# Mutating a nanobody against phasin

The target was phasin from Alphaproteobacteria: MATDKAPFEVPEQMRDFAEKSVDQARKAFDDFMSVTQKAISSAEESATAVQSGAADVQKKSLSFAEEHVDAAFKFAQSMVKAKDVEEMMRLQQDFLRGQMEALGEQARDLSDTAAKAAQEAGKAVKP

The starting binder was a nanobody, numbered sequentially: QVQLQESGGGLVQAGGSLRLSCAVSGSSSPALRTDWYRQAPGKQRELVASLTNYGTTIYADSVKGRFTITRDNAKNTVYLQMNSLKPEDTAVYYCHAKYLSDDYVGSTVNYWGQGTQVTVSS

Nothing here was measured; every structure and every effect on binding is a prediction.

## CDR1 and CDR3

Predicted engagement of the target by the R33I variant waned sharply. In the parent, meaning the best design so far, R33 of CDR1 formed a salt bridge with target E67. Isoleucine has no charge to offer, which may explain why the variant could not be placed reliably on the target. The mutation was dropped.

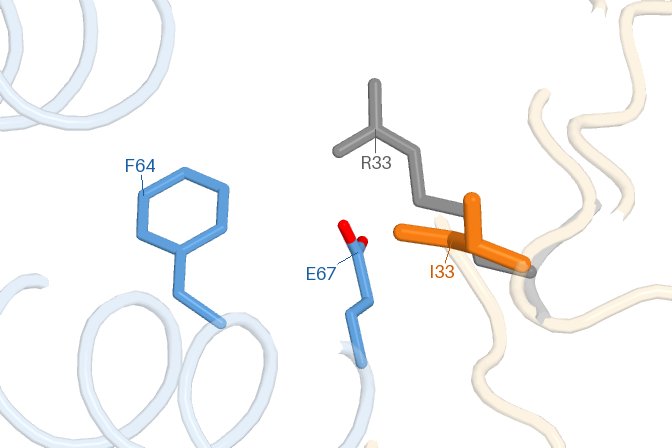
R33I laid onto the parent's pose near target F64 and E67, with the old side chain gray, the new one orange and target residues blue. Throughout, dashed lines are the polar contacts of just the one model drawn; the discussion ignores those that don't recur across predictions.

For the L100F and G106P variant, the computed strength of binding shrank greatly. In the parent's CDR3, L100 rested against target D70, A71 and K74, while the G106 backbone hydrogen-bonded to target Q99. The variant had no dependable pose and was discarded. Either the bulkier ring or proline's rigid backbone could have been responsible.

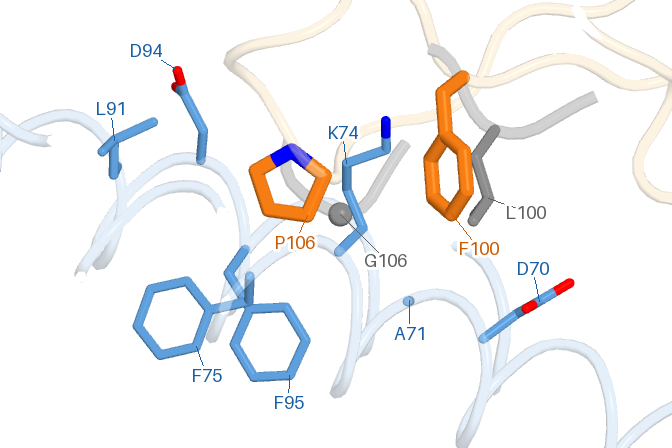
L100F and G106P with target D70, A71, K74, F75, L91, D94 and F95.

G106L alone seemed to hurt predicted binding badly, and the parent stayed. Where glycine had made its backbone bond to target Q99, leucine left the whole placement uncertain. Glycine fits tight spaces and adopts backbone angles that other residues resist, so this part of CDR3 may have needed one of those properties.

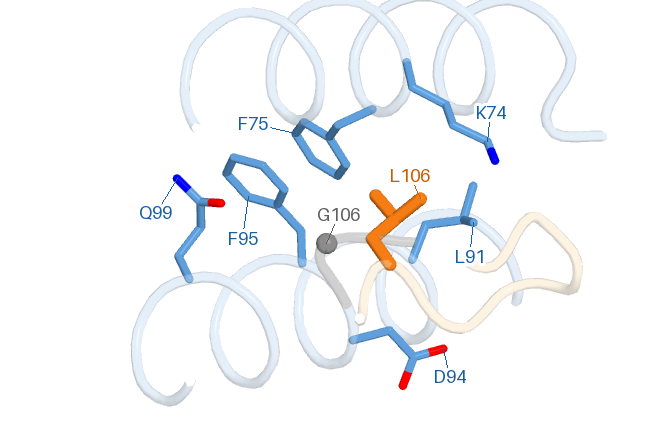
G106L with target K74, F75, L91, D94, F95 and Q99.

Modelled engagement by the R33E and G106D variant fell steeply. No trustworthy complex emerged, and neither mutation was kept. Glutamate at binder position 33 would face target E67 with a like charge, but the glycine that bonded to target Q99 was also gone, so repulsion could not be singled out.

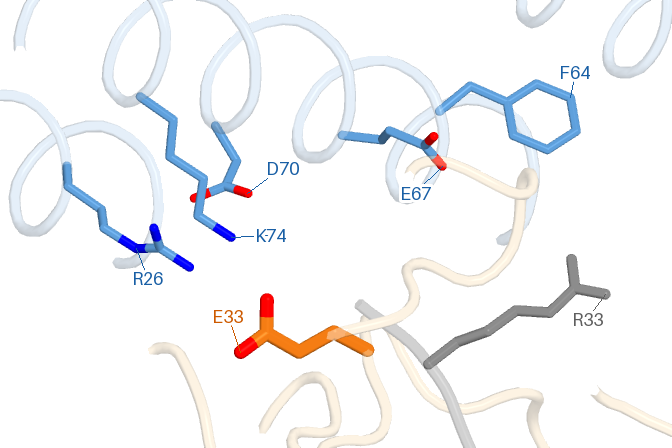
R33E with target R26, F64, E67, D70 and K74.

For the L32I and R33Y variant, expected binding was far weaker. The binder's L32 had lain against target E67 and D70, beside the R33 salt bridge. The variant found no convincing position and was set aside. Losing the positive charge was again a plausible cause, although the differently branched isoleucine may have contributed.

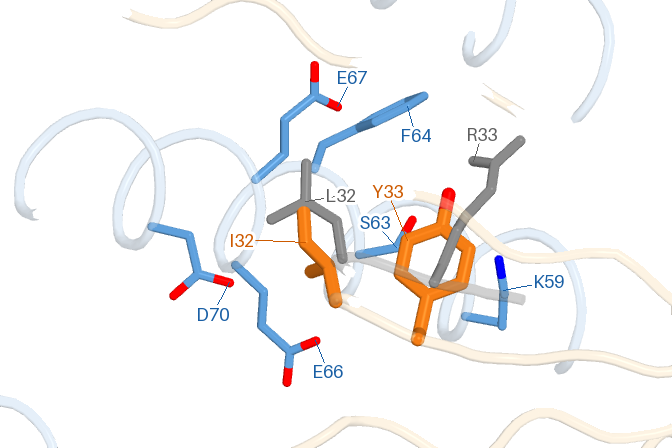
L32I and R33Y with target K59, S63, F64, E66, E67 and D70.

D103E with V105Y appeared to hurt predicted binding, and the parent stood. In CDR3, D103 had only grazed target R90, whereas V105 nestled among target K74, F75, L91 and F95 and shared a backbone hydrogen bond with F95. Tyrosine may have been too large for that mostly hydrophobic patch, but the variant's pose was too uncertain to tell.

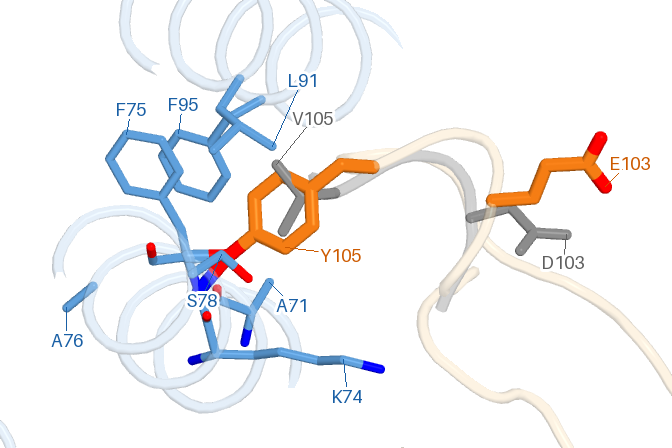
D103E and V105Y with target A71, K74, F75, S78, L91 and F95.

## CDR2 and its neighbouring loops

Predicted engagement by the N53R and Y54N variant intensified, and it became the parent. In CDR2, N53 had scarcely reached target D70, but R53 formed salt bridges with target E66 and D70. Y54 had covered target F29, D30, M33, E66 and D70, hydrogen-bonding to the aspartates, while the smaller N54 leaned only on E66. Binder T52 and T56 also lost hydrogen bonds to E66, and T52 its packing against target S63. Charge pairing with this acidic patch plausibly outweighed the losses, though neither mutation was tested alone.

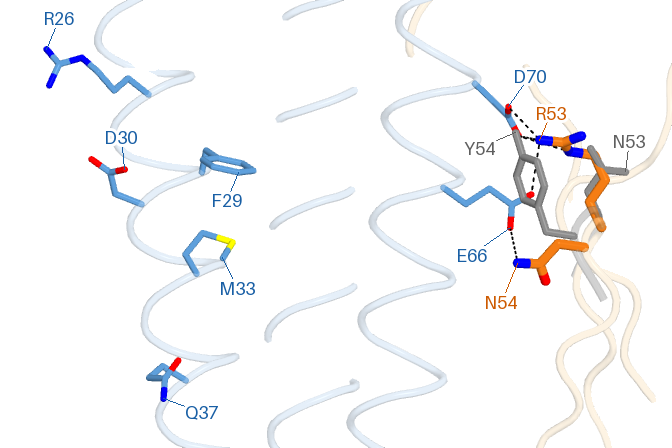
N53R and Y54N with target R26, F29, D30, M33, Q37, E66 and D70.

For the R33H and L100Y variant, computed binding dropped far below that of the new parent, which was retained. No reliable pose was found. Histidine, short and mostly neutral, would be a poor substitute in the salt bridge to target E67, and tyrosine might have crowded leucine's place against target D70, A71 and K74.

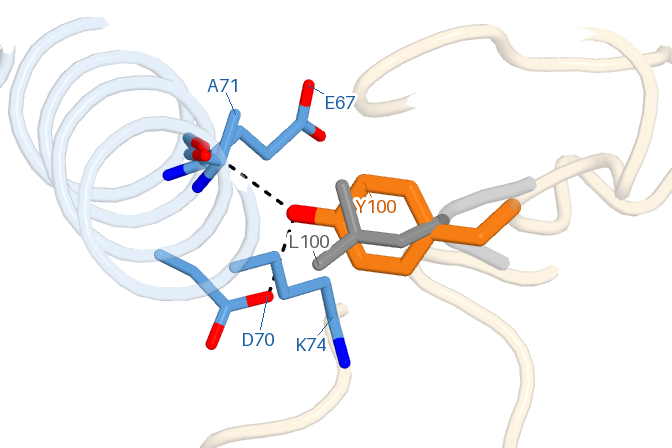
L100Y with target E67, D70, A71 and K74.

T56I seemed to help predicted binding and was carried forward. In the parent's CDR2, T56 had packed only against target K59; isoleucine reached target Q37, K59, L62 and S63. Binder N54 also gained contact with target M33 and a backbone hydrogen bond to target E66. Isoleucine keeps threonine's branched shape but replaces the hydroxyl with a larger nonpolar group, which probably filled this surface more snugly.

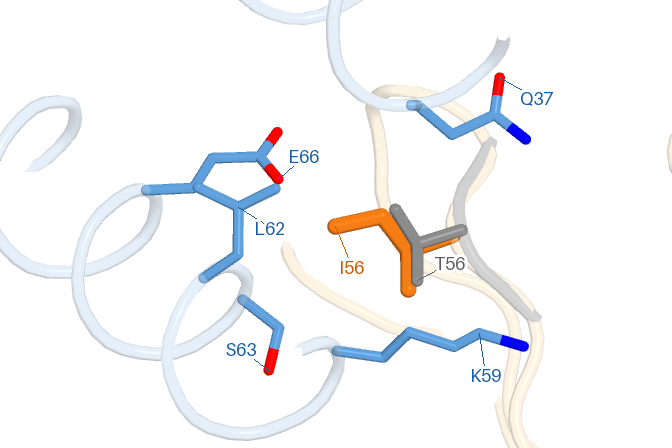
T56I with target Q37, K59, L62, S63 and E66, the old binder laid onto the new pose.

Modelled engagement by the R53H and V105I variant persisted about unchanged, so the parent remained. Binder R53 had by now bridged to target D30, E66 and D70, while lying near the like-charged target R26; histidine only brushed them. In CDR3, I105 kept valine's contacts and added target K74 and S78. Extra packing and less repulsion may have offset the lost bridges, or neither mutation mattered much.

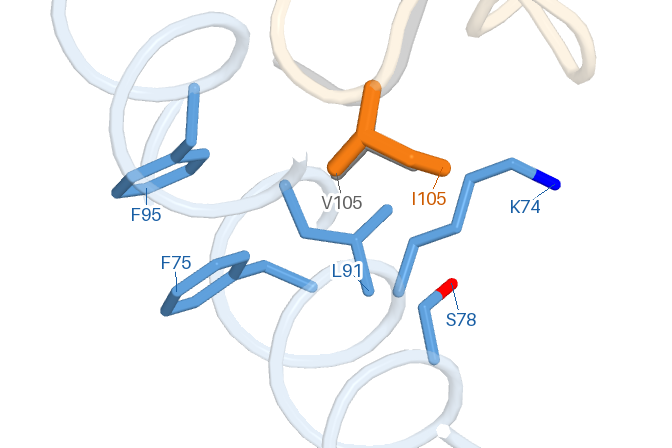
V105I with target K74, F75, S78, L91 and F95.

For the L100W and D102W variant, predicted binding strength shrank severely, and the pair was rejected. Both CDR3 residues had met target K74, L100 through packing and D102 through a salt bridge. The tryptophans removed that charge pairing and added considerable bulk, either of which could explain the lack of a credible pose.

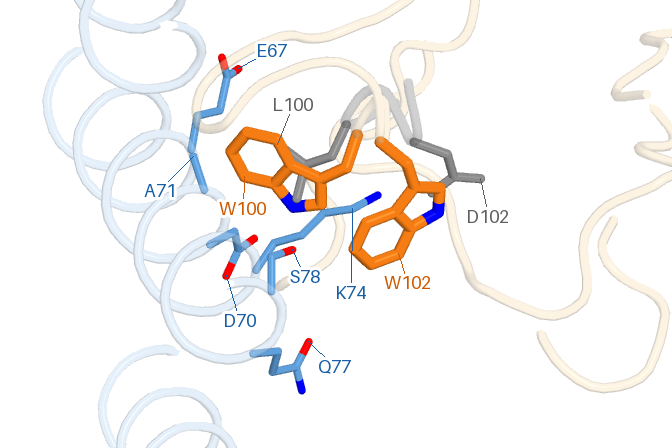
L100W and D102W laid onto the parent's pose, with target E67, D70, A71, K74, Q77 and S78.

T52E with Y59L appeared to damage computed binding heavily and was not kept. Both CDR2 residues had been marginal, T52 near target S63 and E66, and Y59 near target D56. E52 gained packing and a hydrogen bond with target S63, while L59 made no lasting contact. However, binder N54 lost its contact with target M33 and its backbone bond to E66, and binder G55 its backbone bond to target Q37. An acid so near E66 may have displaced the loop.

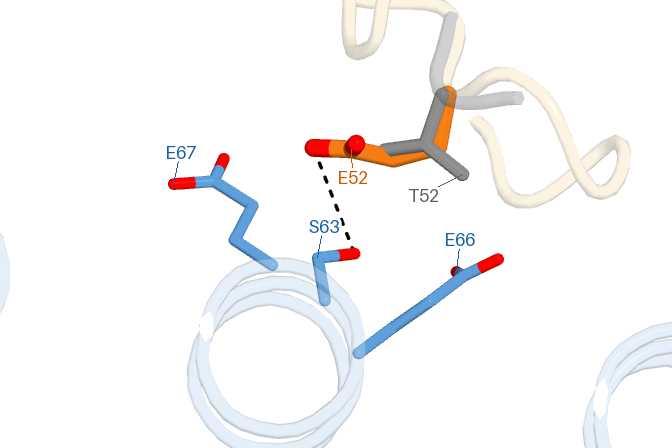
T52E with target S63, E66 and E67.

## Along CDR3 and across to CDR2

Predicted engagement by the G106A variant waned greatly, leaving the parent in place. Alanine made no consistent contact, and the backbone bond to target Q99 vanished, as did those from binder V105 to target F95 and binder G55 to target Q37. A new hydrogen bond from binder N54 to target D30 and a salt bridge from binder K64 to target E44 did not compensate. Even a methyl group apparently disturbed how CDR3 lay.

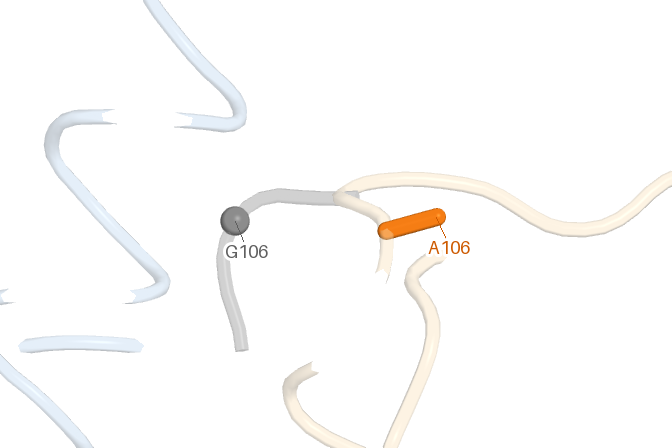
G106A, the old binder laid onto the new pose, with no target residue close enough to draw.

For the N54H and S101I variant, expected binding weakened sharply, and both mutations were abandoned. H54 kept asparagine's contacts and added target F29 and D30, and binder T52 regained packing against target S63. In CDR3, however, position 101 lost its backbone bond to target K74, V105 its contact with target L91, and G106 its bond to target Q99. The CDR3 losses probably outweighed the richer CDR2 contacts.

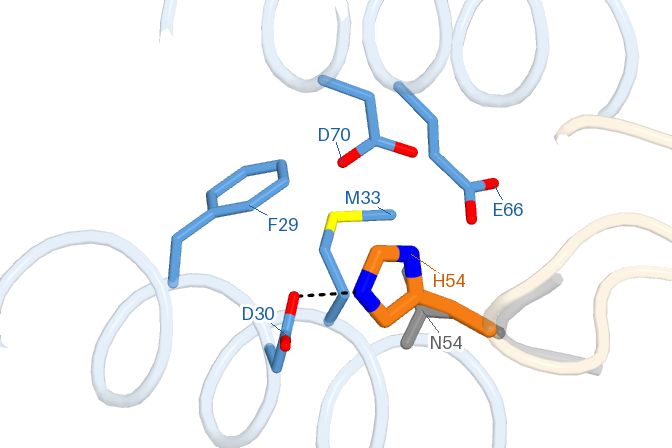
N54H with target F29, D30, M33, E66 and D70.

S107Y seemed not to matter for predicted binding and was not adopted. This CDR3 serine had hardly met target G98, whereas tyrosine spread over target D94, R97 and G98. The contacts did not explain why the added packing brought no benefit.

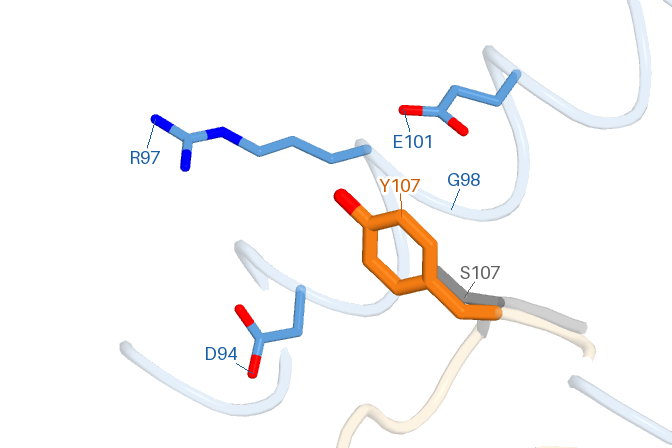
S107Y with target D94, R97, G98 and E101.

Computed engagement by the R53L and S107D variant declined drastically, so the parent held. The complex could not be modelled with confidence. Leucine could not replace R53's salt bridges to target D30, E66 and D70, and aspartate may have been repelled by target D94. Since histidine at binder position 53 had been tolerated alongside V105I, losing arginine was not necessarily the whole cause.

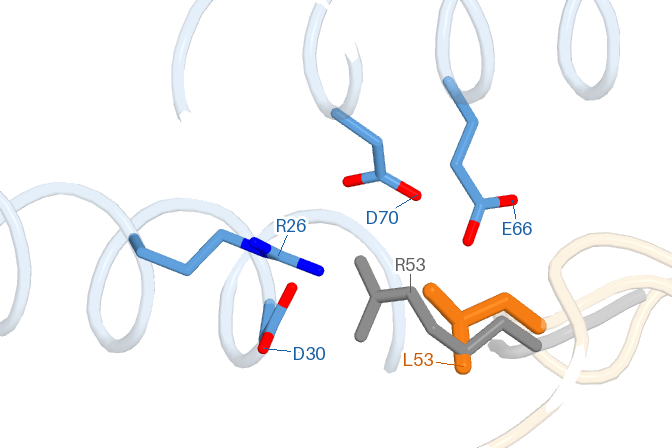
R53L laid onto the parent's pose, with target R26, D30, E66 and D70.

For the T52S and N54R variant, the predicted strength of binding grew, and both mutations were kept. Binder S52 hydrogen-bonded to target E66, which threonine had only skimmed. Where N54 had met target M33 and E66, R54 also lay along F29 and D30, formed salt bridges with D30, E66 and D70, and made backbone bonds to Q37 and E66. Nearby contacts shifted: binder R53, for example, lost its bridge to target D30, and binder I56 gained target M33. Arginine's long stem and charged tip plausibly suited this mixed hydrophobic and acidic surface, though serine's share could not be separated.

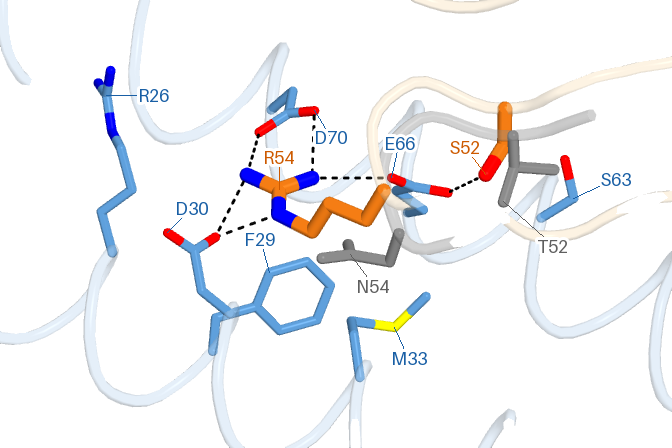
T52S and N54R with target R26, F29, D30, M33, S63, E66 and D70.

## The interface as a whole

The best design carried T52S, N53R, Y54R and T56I, all in CDR2, and was predicted to bind far better than the start, with a confidently modelled interface.

Its sequence was: QVQLQESGGGLVQAGGSLRLSCAVSGSSSPALRTDWYRQAPGKQRELVASLSRRGITIYADSVKGRFTITRDNAKNTVYLQMNSLKPEDTAVYYCHAKYLSDDYVGSTVNYWGQGTQVTVSS

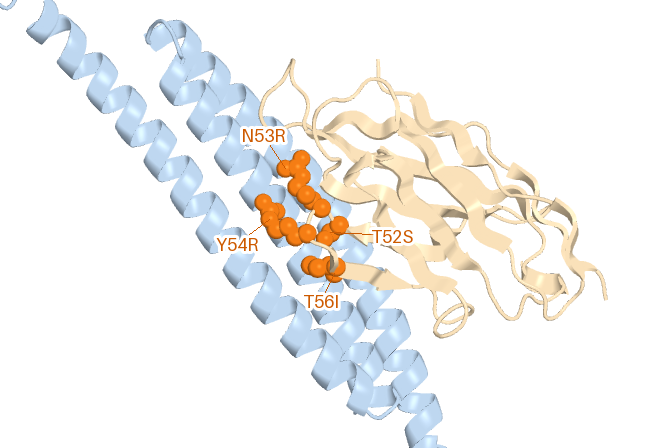
The final complex, with the target pale blue, the binder pale orange and side chains that differ from the start as orange spheres.

The predictions favored a binder that met the target's acidic D30, E66, E67 and D70 with positive charge. Binder R33 and K98 paired with E67, R53 with D70, and R54 with D30, E66 and D70. Beside them, the favored binder had a small hydrogen-bonding residue at 52 and branched hydrophobic residues at 56 and 58, against the target helix around K59.

In CDR3, the predictions favored keeping L100, S101 and D102 around target K74, valine or possibly isoleucine at 105 against target F75 and L91, and glycine at 106, with the backbone bonds to target K74, F95 and Q99 intact.

They argued most directly against replacing the binder's R33 or G106. On the weaker evidence of paired mutations, they also disfavored aromatic bulk at binder positions 100, 102 and 105, an acid at 52 or 107, leucine at 53 and isoleucine at 101.